# Side-chain replacements in a minibinder against a family I36 peptidase inhibitor

The target is a peptidase inhibitor family I36 protein from Pseudonocardiaceae.

Target sequence: MKPVRRFSAALLSLFAFSLMVVANPPSAQAQGSCPSGSYCIWVDVNFVWPYCWWPGDDGTYWNDWCSSNGGNEHLAADAATSYHNNGVPAEFDAIRSFREEWYGGSTLTWYAARGARVGWVGASANDDAESHYWYNG

Its binding site consists mostly of loops, with tryptophans and a leucine among polar and acidic residues. The binder is a helical protein of 69 residues.

Starting binder: RKYPLTKEEYSEVLLALKFWIQRVYEAKRNRDKKGMREAMKELDEILEEYPEFLDDIDKAYKKLKRYAQ

Folding the sequences together gives this model.
Amino acid sequence: MKPVRRFSAALLSLFAFSLMVVANPPSAQAQGSCPSGSYCIWVDVNFVWPYCWWPGDDGTYWNDWCSSNGGNEHLAADAATSYHNNGVPAEFDAIRSFREEWYGGSTLTWYAARGARVGWVGASANDDAESHYWYNG
Amino acid sequence: RKYPLTKEEYSEVLLALKFWIQRVYEAKRNRDKKGMREAMKELDEILEEYPEFLDDIDKAYKKLKRYAQ
Repeated sequence: MKPVRRFSAALLSLFAFSLMVVANPPSAQAQGSCPSGSYCIWVDVNFVWPYCWWPGDDGTYWNDWCSSNGGNEHLAADAATSYHNNGVPAEFDAIRSFREEWYGGSTLTWYAARGARVGWVGASANDDAESHYWYNG
Repeated sequence: RKYPLTKEEYSEVLLALKFWIQRVYEAKRNRDKKGMREAMKELDEILEEYPEFLDDIDKAYKKLKRYAQ
């Protein structure tokens, strides 16, 4: 009866996860609003929930879960289908997005200038993003 | 399973998924092949019992399975 034993393992891991994940995402908005100053990704085309947002860099999406509007959360790794760079004007206000964690891979999944709002990243880049950093474009 | 998960059961399954996904990927980073296969087996068992979570990790799960081969 393996599911019963998994409760113990899940409880032991609670320390690291619960502090990071849930407090920020609002559940009230139909498509999820990209906060000013943030880079946002959505699991579906045209900015449809679930979504994640970050004011800063993120070196690995494997420990990030995108918020849902009343449904299940979605792992951020390999899920991005649309994006919005809603960054404020600054020296480092463009986004380099990568297909592997820690800014890895031979090419970017995409480059997003400040203000870029893209409803479909294309079949070759879709569901590939695993990290990003802000860049002086 | 005949009934939808309660809110509490959903949270417990989600925490278990998050734990084992992270263990697979940590084992990959450390080149720990045995640890990766053991963690992947646990993740597979959870998703077999709770298949409604597959849509939430789909392409990432396929990538993890390839790493564990």

At the start, binder helices 1 and 4 meet target Trp62, while helices 1 and 3 meet target Trp65. All structures here are modeled, so every effect on binding is a prediction rather than a measurement. Each variant is compared with its parent, the best design so far, which stays in place unless a variant improves on it.

## F19Y

What does adding a hydroxyl to binder Phe19, in helix 1, do?

Result: The replacement is computed to be neutral. Phe19 rests against target Ala9 and Ser13, whereas Tyr19 makes no lasting contact and the binder shifts. That packing appears dispensable.

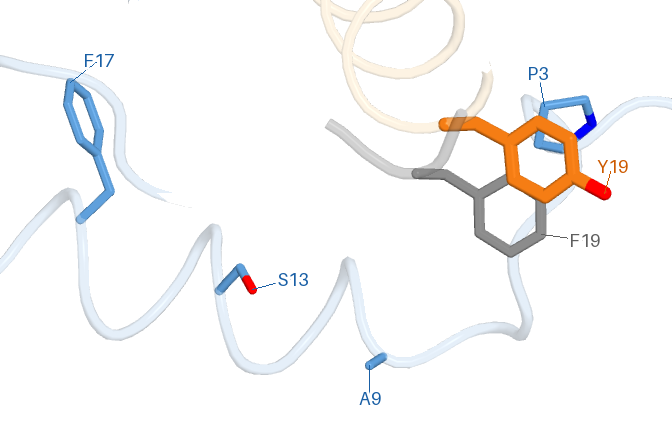
F19Y near target Ala9, Ser13 and Phe17, with the old side chain gray, the new one orange and target residues blue. In every panel, a dashed line is a polar contact in that particular model; the text counts only contacts that most of the models share.

## Y50I

Can isoleucine stand in for Tyr50 in a binder loop?

Result: This is a predicted loss. Tyr50 has no stable target contact, yet the variant cannot be placed reliably on the target. The contacts do not explain why.

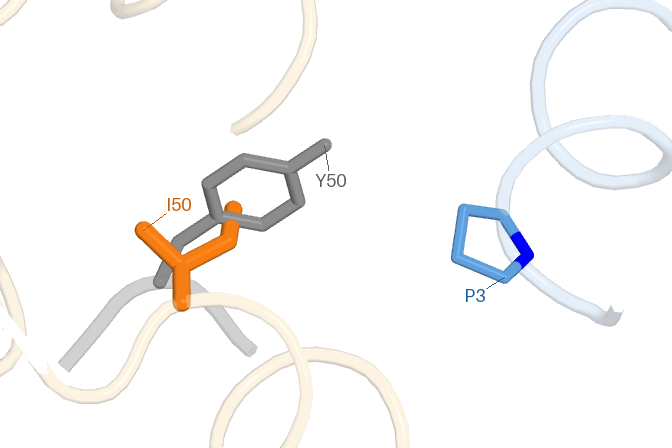
Y50I overlaid on the parent's pose, near target Pro3.

## L64P

How does proline fare in place of binder Leu64, in helix 4?

Result: It is computed to be unfavorable. Leu64 lies against target Trp62, and the variant has no dependable binding arrangement. Proline may both sacrifice that packing and disturb the helix.

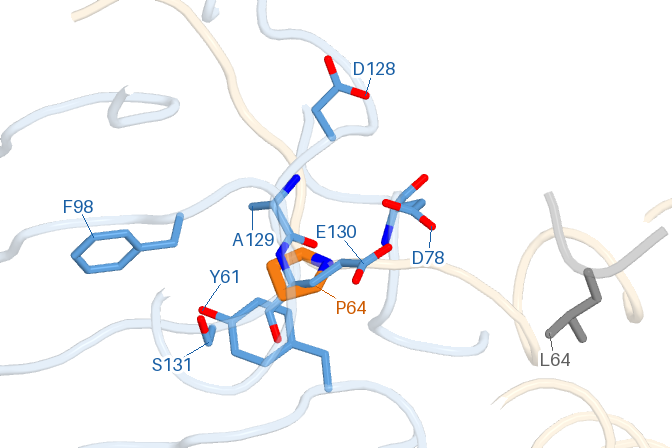
L64P overlaid on the parent's pose, with target Tyr61, Asp78, Phe98 and Glu130.

## D56Y

What happens when binder Asp56, in helix 3, becomes tyrosine?

Result: Predicted binding is about the same. Tyr56 keeps the hydrogen bonds to target Asn72, His74 and Leu75 and adds packing against target Asn72 and Glu73. The shifted binder, however, loses packing at target Trp65 and hydrogen bonds to target Trp62 and Asn126, which may cancel any benefit.

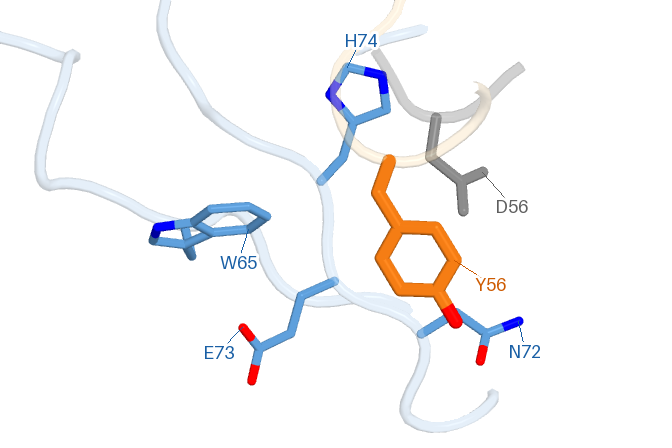
D56Y beside target Trp65, Asn72, Glu73 and His74.

## R29H+A60V

What follows from histidine at binder position 29 in helix 1 and valine at 60 in helix 4?

Result: The pair gives a predicted loss. In the parent, Arg29 forms a salt bridge with target Glu101 and Ala60 sits against target Trp62. The variant's placement is uncertain, and either lost charge or added bulk could be responsible.

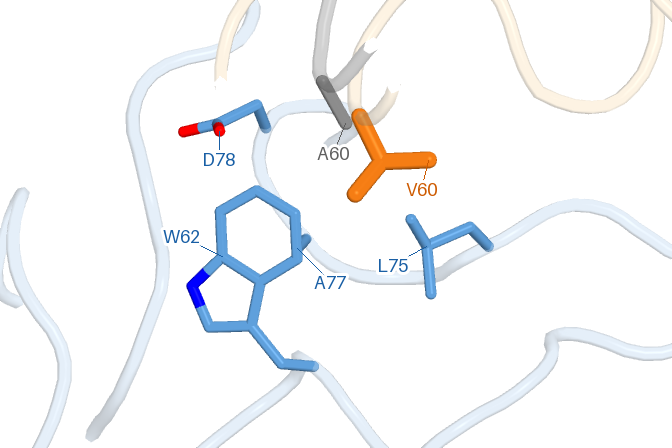
A60V overlaid on the parent's pose, among target Trp62, Leu75, Ala77 and Asp78.

## A16W

Does a large aromatic ring in place of binder Ala16, in helix 1, matter?

Result: The computed effect is neutral. Although the binder moves, neither side chain holds a steady contact with the target, so the extra surface seems to go unused.

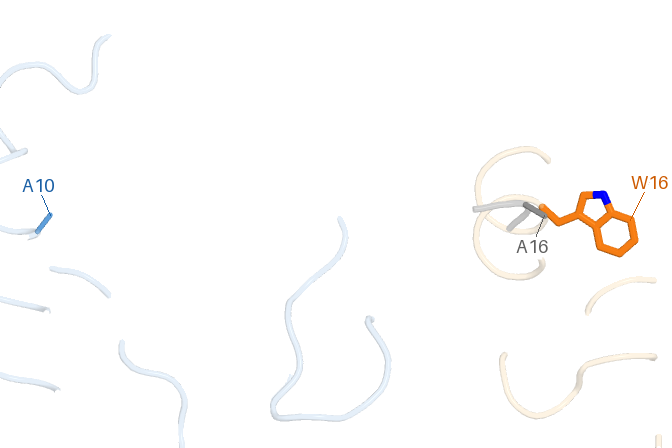
A16W near target Ala10.

## Y50R

How does arginine serve in place of the binder's loop residue Tyr50?

Result: Neither gain nor loss is predicted. The binder shifts, and neither residue engages the target consistently. Since arginine is tolerated, the loss with isoleucine probably has a cause other than the missing ring.

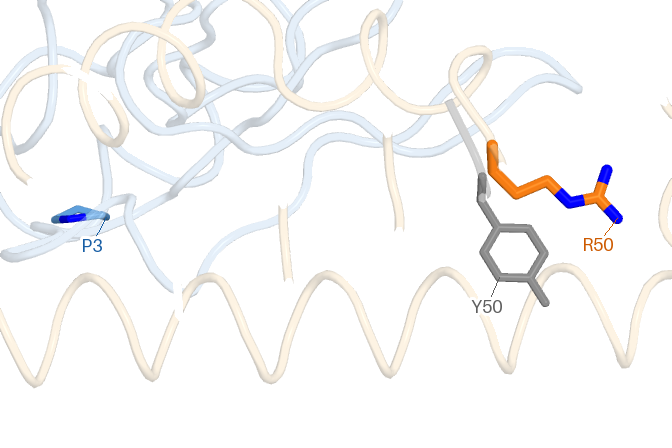
Y50R near target Pro3.

## Y25F+E52Q

What if binder Tyr25 in helix 1 loses its hydroxyl and Glu52 in helix 3 loses its charge?

Result: Together they are computed to be neutral. Phe25 still lies against target Trp62 and Glu101 but forms no hydrogen bond to either. Gln52 gives up a faint contact with target Asn72, and binder Ile21 leaves target Trp65. The hydroxyl's bonds appear nonessential in this combination.

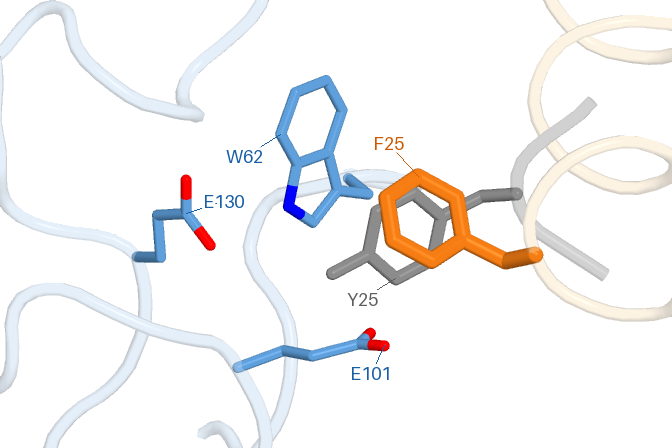
Y25F beside target Trp62, Glu101 and Glu130.

## Y10M+Q22E

What comes of methionine at 10 and glutamate at 22, both in binder helix 1?

Result: The pair brings a predicted gain and becomes the parent. Tyr10 packs against target Asn72, which Met10 only grazes, while binder residue 22 brushes target Asn63 before and after. The binder repositions, but these contacts offer no clear explanation, and neither replacement can take the credit alone.

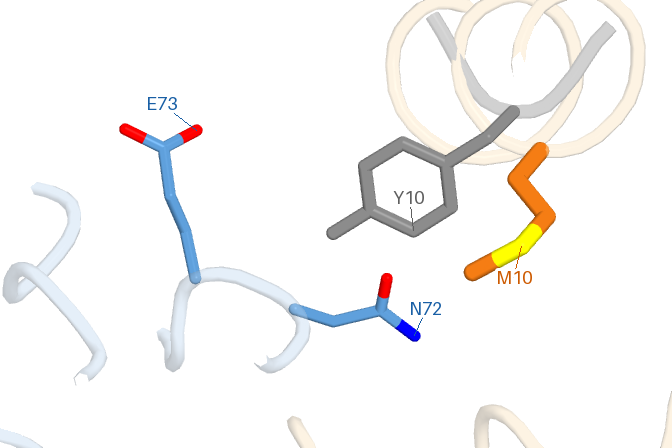
Y10M beside target Asn72 and Glu73.

## Y25N+L64W

Can the binder take a smaller asparagine at 25 in helix 1 with a larger tryptophan at 64 in helix 4?

Result: The combination is computed to be strongly unfavorable. Tyr25 and Leu64 both cover target Trp62, with Tyr25 also hydrogen bonding to it. No reliable complex emerges for the variant, perhaps because one or both replacements spoil the fit around that ring.

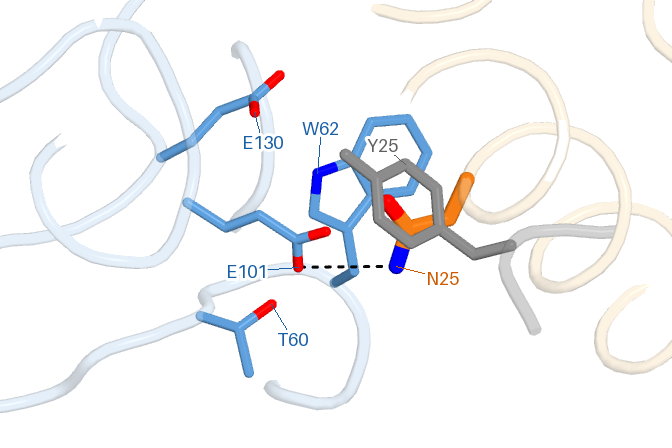
Y25N with target Thr60, Trp62, Glu101 and Glu130.

## D56L

What does nonpolar leucine do in place of binder Asp56, in helix 3?

Result: It is computed to be favorable and is carried forward. Leu56 trades a hydrogen bond to target Asn72 for packing against it, while the backbone bonds to target His74 and Leu75 survive a shift in pose. Removing a negative charge near target Glu73 might help, but tyrosine does that without a gain, so shape probably matters too.

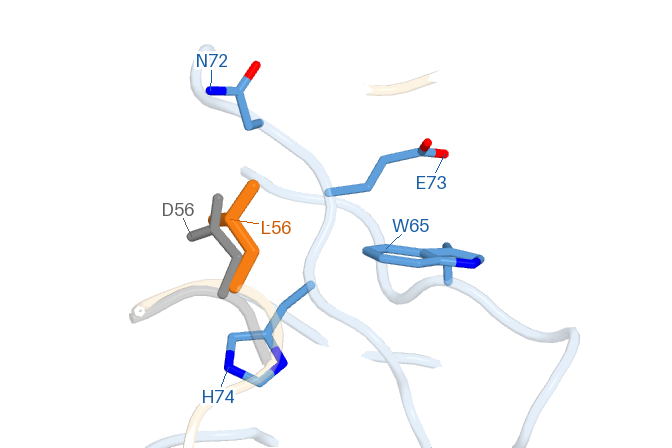
D56L beside target Trp65, Asn72, Glu73 and His74.

## R29K

Is lysine equivalent to binder Arg29, in helix 1?

Result: The swap is a predicted loss. Arg29 just reaches target Glu101 in this parent, whereas Lys29 has no steady partner, although binder Leu56 gains packing against target His74. Arginine's reach and broad charged group may count for more than charge alone.

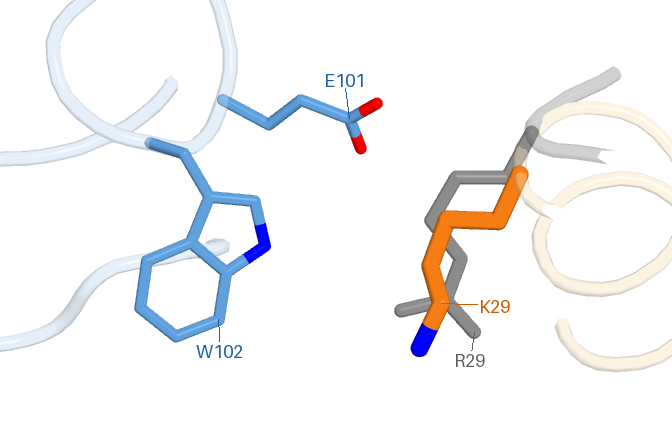
R29K near target Glu101 and Trp102.

## A60P

What happens when proline replaces binder Ala60, in helix 4?

Result: A large loss is predicted. Pro60 keeps alanine's contact with target Trp62 and adds target Leu75, Ala77 and Asp78, while binder Tyr25 stops packing against target Glu101. Crowding or backbone strain may outweigh the added contacts.

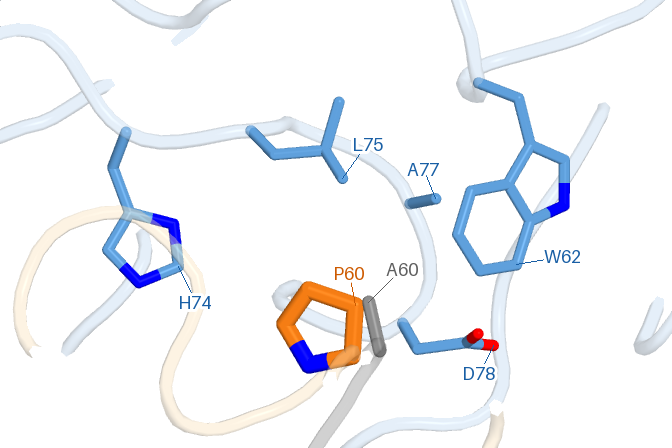
A60P among target Trp62, Leu75, Ala77 and Asp78.

## K18F+R29K

How do phenylalanine at 18 and lysine at 29 fare together in binder helix 1?

Result: They are computed to be strongly unfavorable. Lys18 lies along target Trp65 and forms a salt bridge with target Glu73, while Arg29 grazes target Glu101. The variant has no trustworthy pose. R29K alone costs less, suggesting that losing the Lys18 salt bridge adds to the damage.

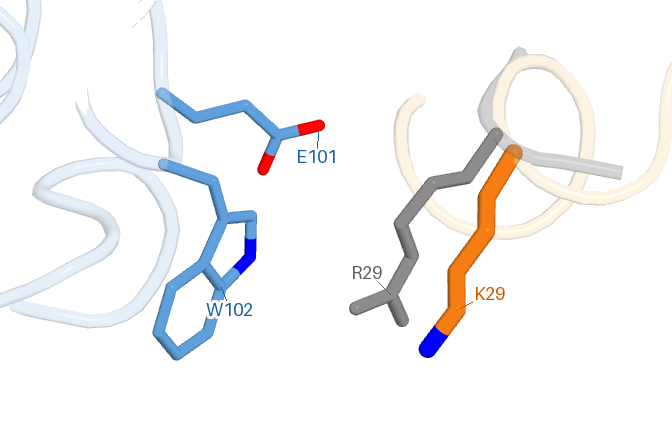
R29K overlaid on the parent's pose, near target Glu101 and Trp102.

## L64I

Can binder Leu64, in helix 4, be exchanged for its isomer isoleucine?

Result: The exchange gives a large predicted loss. Leu64 rests on target Trp62, and the variant cannot be positioned with confidence. Isoleucine branches closer to the backbone, which may suit both the helix and that ring less well.

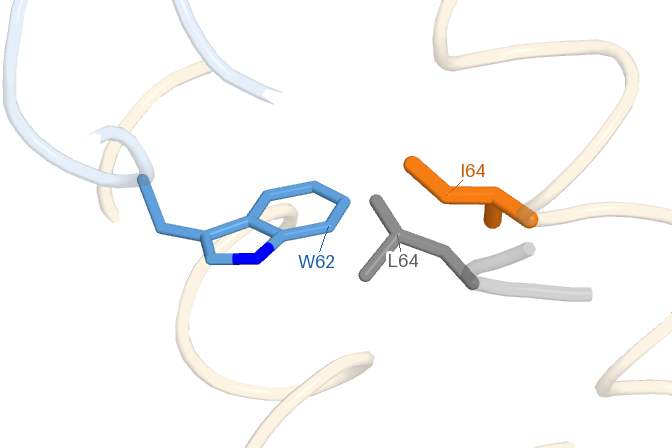
L64I beside target Trp62.

## E22R+D55R

What does reversing the charges at binder positions 22 in helix 1 and 55 in helix 3 do?

Result: The prediction is essentially unchanged. Arg22 loses a light touch on target Asn63, and Arg55 keeps its backbone hydrogen bond to target His74, which needs no particular side chain. New contacts from binder Asp58 to target His74, and from binder Lys59 to target Val43 and Ala79, bring no net benefit.

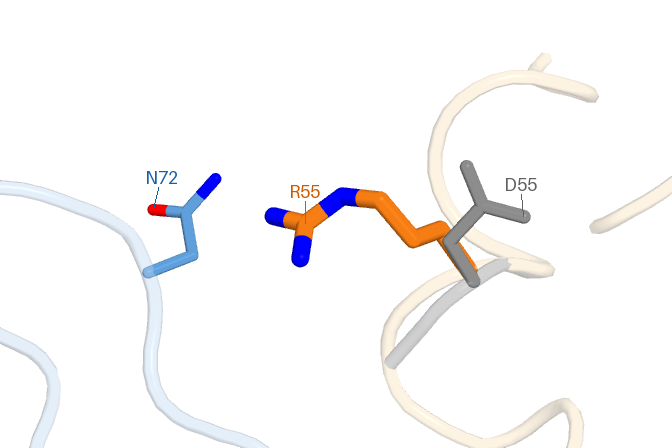
D55R near target Asn72.

## I57Y

How does tyrosine fit in place of binder Ile57, in helix 3?

Result: It is computed to be highly unfavorable. Ile57 nestles against target Trp65 and Leu75, and the variant finds no convincing placement. A longer ring with a polar tip probably fits this nonpolar patch poorly.

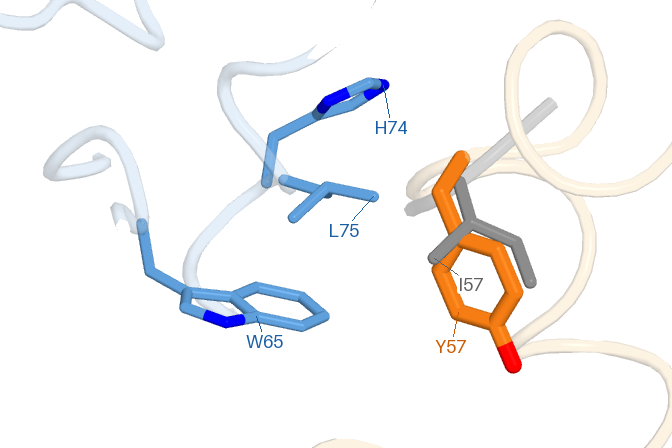
I57Y overlaid on the parent's pose, with target Trp65, His74 and Leu75.

## Y25M

What if flexible methionine replaces binder Tyr25, in helix 1?

Result: A large predicted gain makes this variant the parent. Met25 keeps the packing against target Trp62 but drops tyrosine's packing and hydrogen bond with target Glu101. As the binder shifts, its Ala16 meets target Phe7 and its Glu22 settles against target Asn63. Methionine may allow a better overall fit than a rigid ring does.

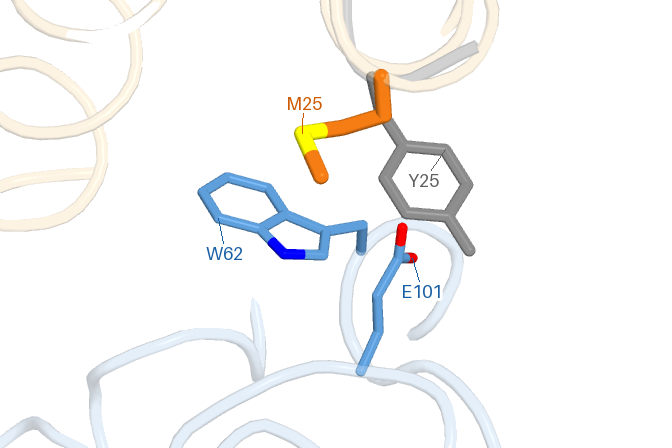
Y25M beside target Trp62 and Glu101, with the old binder overlaid on the new pose.

## M10Y+L17V

What follows from restoring tyrosine at 10 and shortening Leu17 to valine, both in binder helix 1?

Result: The pair is a large predicted loss. Met10 only skims target Asn72, as Leu17 does target Trp65, and the variant's pose is unresolved. Such light contacts explain little. Valine's weaker preference for helices could contribute, but neither replacement is tested alone.

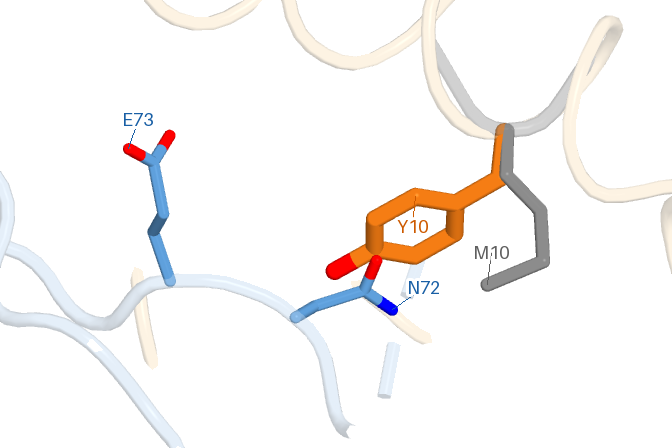
M10Y overlaid on the parent's pose, near target Asn72 and Glu73.

## Y10M+Q22E+Y25M+D56L

The best design carries these four replacements. It shows a large predicted gain over the start, and its interface is modeled with confidence.

Final binder: RKYPLTKEEMSEVLLALKFWIERVMEAKRNRDKKGMREAMKELDEILEEYPEFLDLIDKAYKKLKRYAQ

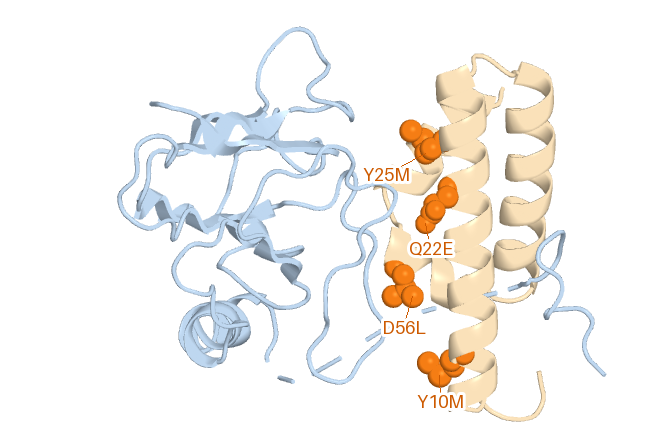
The final complex, with the target pale blue, the binder pale orange and side chains that differ from the start as orange spheres.

## What this target wants from a binder

The predictions favor well-fitted nonpolar packing around the site's two central tryptophans. Binder Ile21, Met25, Ala60 and Leu64 cover target Trp62, while binder Leu14, Lys18, Ile21 and Ile57 cover target Trp65. Among the side chains tried, the preference is for methionine at 25, isoleucine at 57, small alanine at 60 and leucine at 64.

The binder backbone at 55 and 56 hydrogen bonds to the target's His74–Leu75 stretch, with leucine favored at 56. Positive side chains meet the surrounding acids: binder Lys18, Arg29 and Lys59 pair with target Glu73, Glu101 and Asp127 respectively, and binder Lys63 with target Asp78 and Glu130.

In the binder, the predictions argue against proline at 60 or 64, tyrosine at 57, isoleucine at 50 or 64, and lysine at 29. They appear to reward side-chain shape more than added bulk or extra contacts.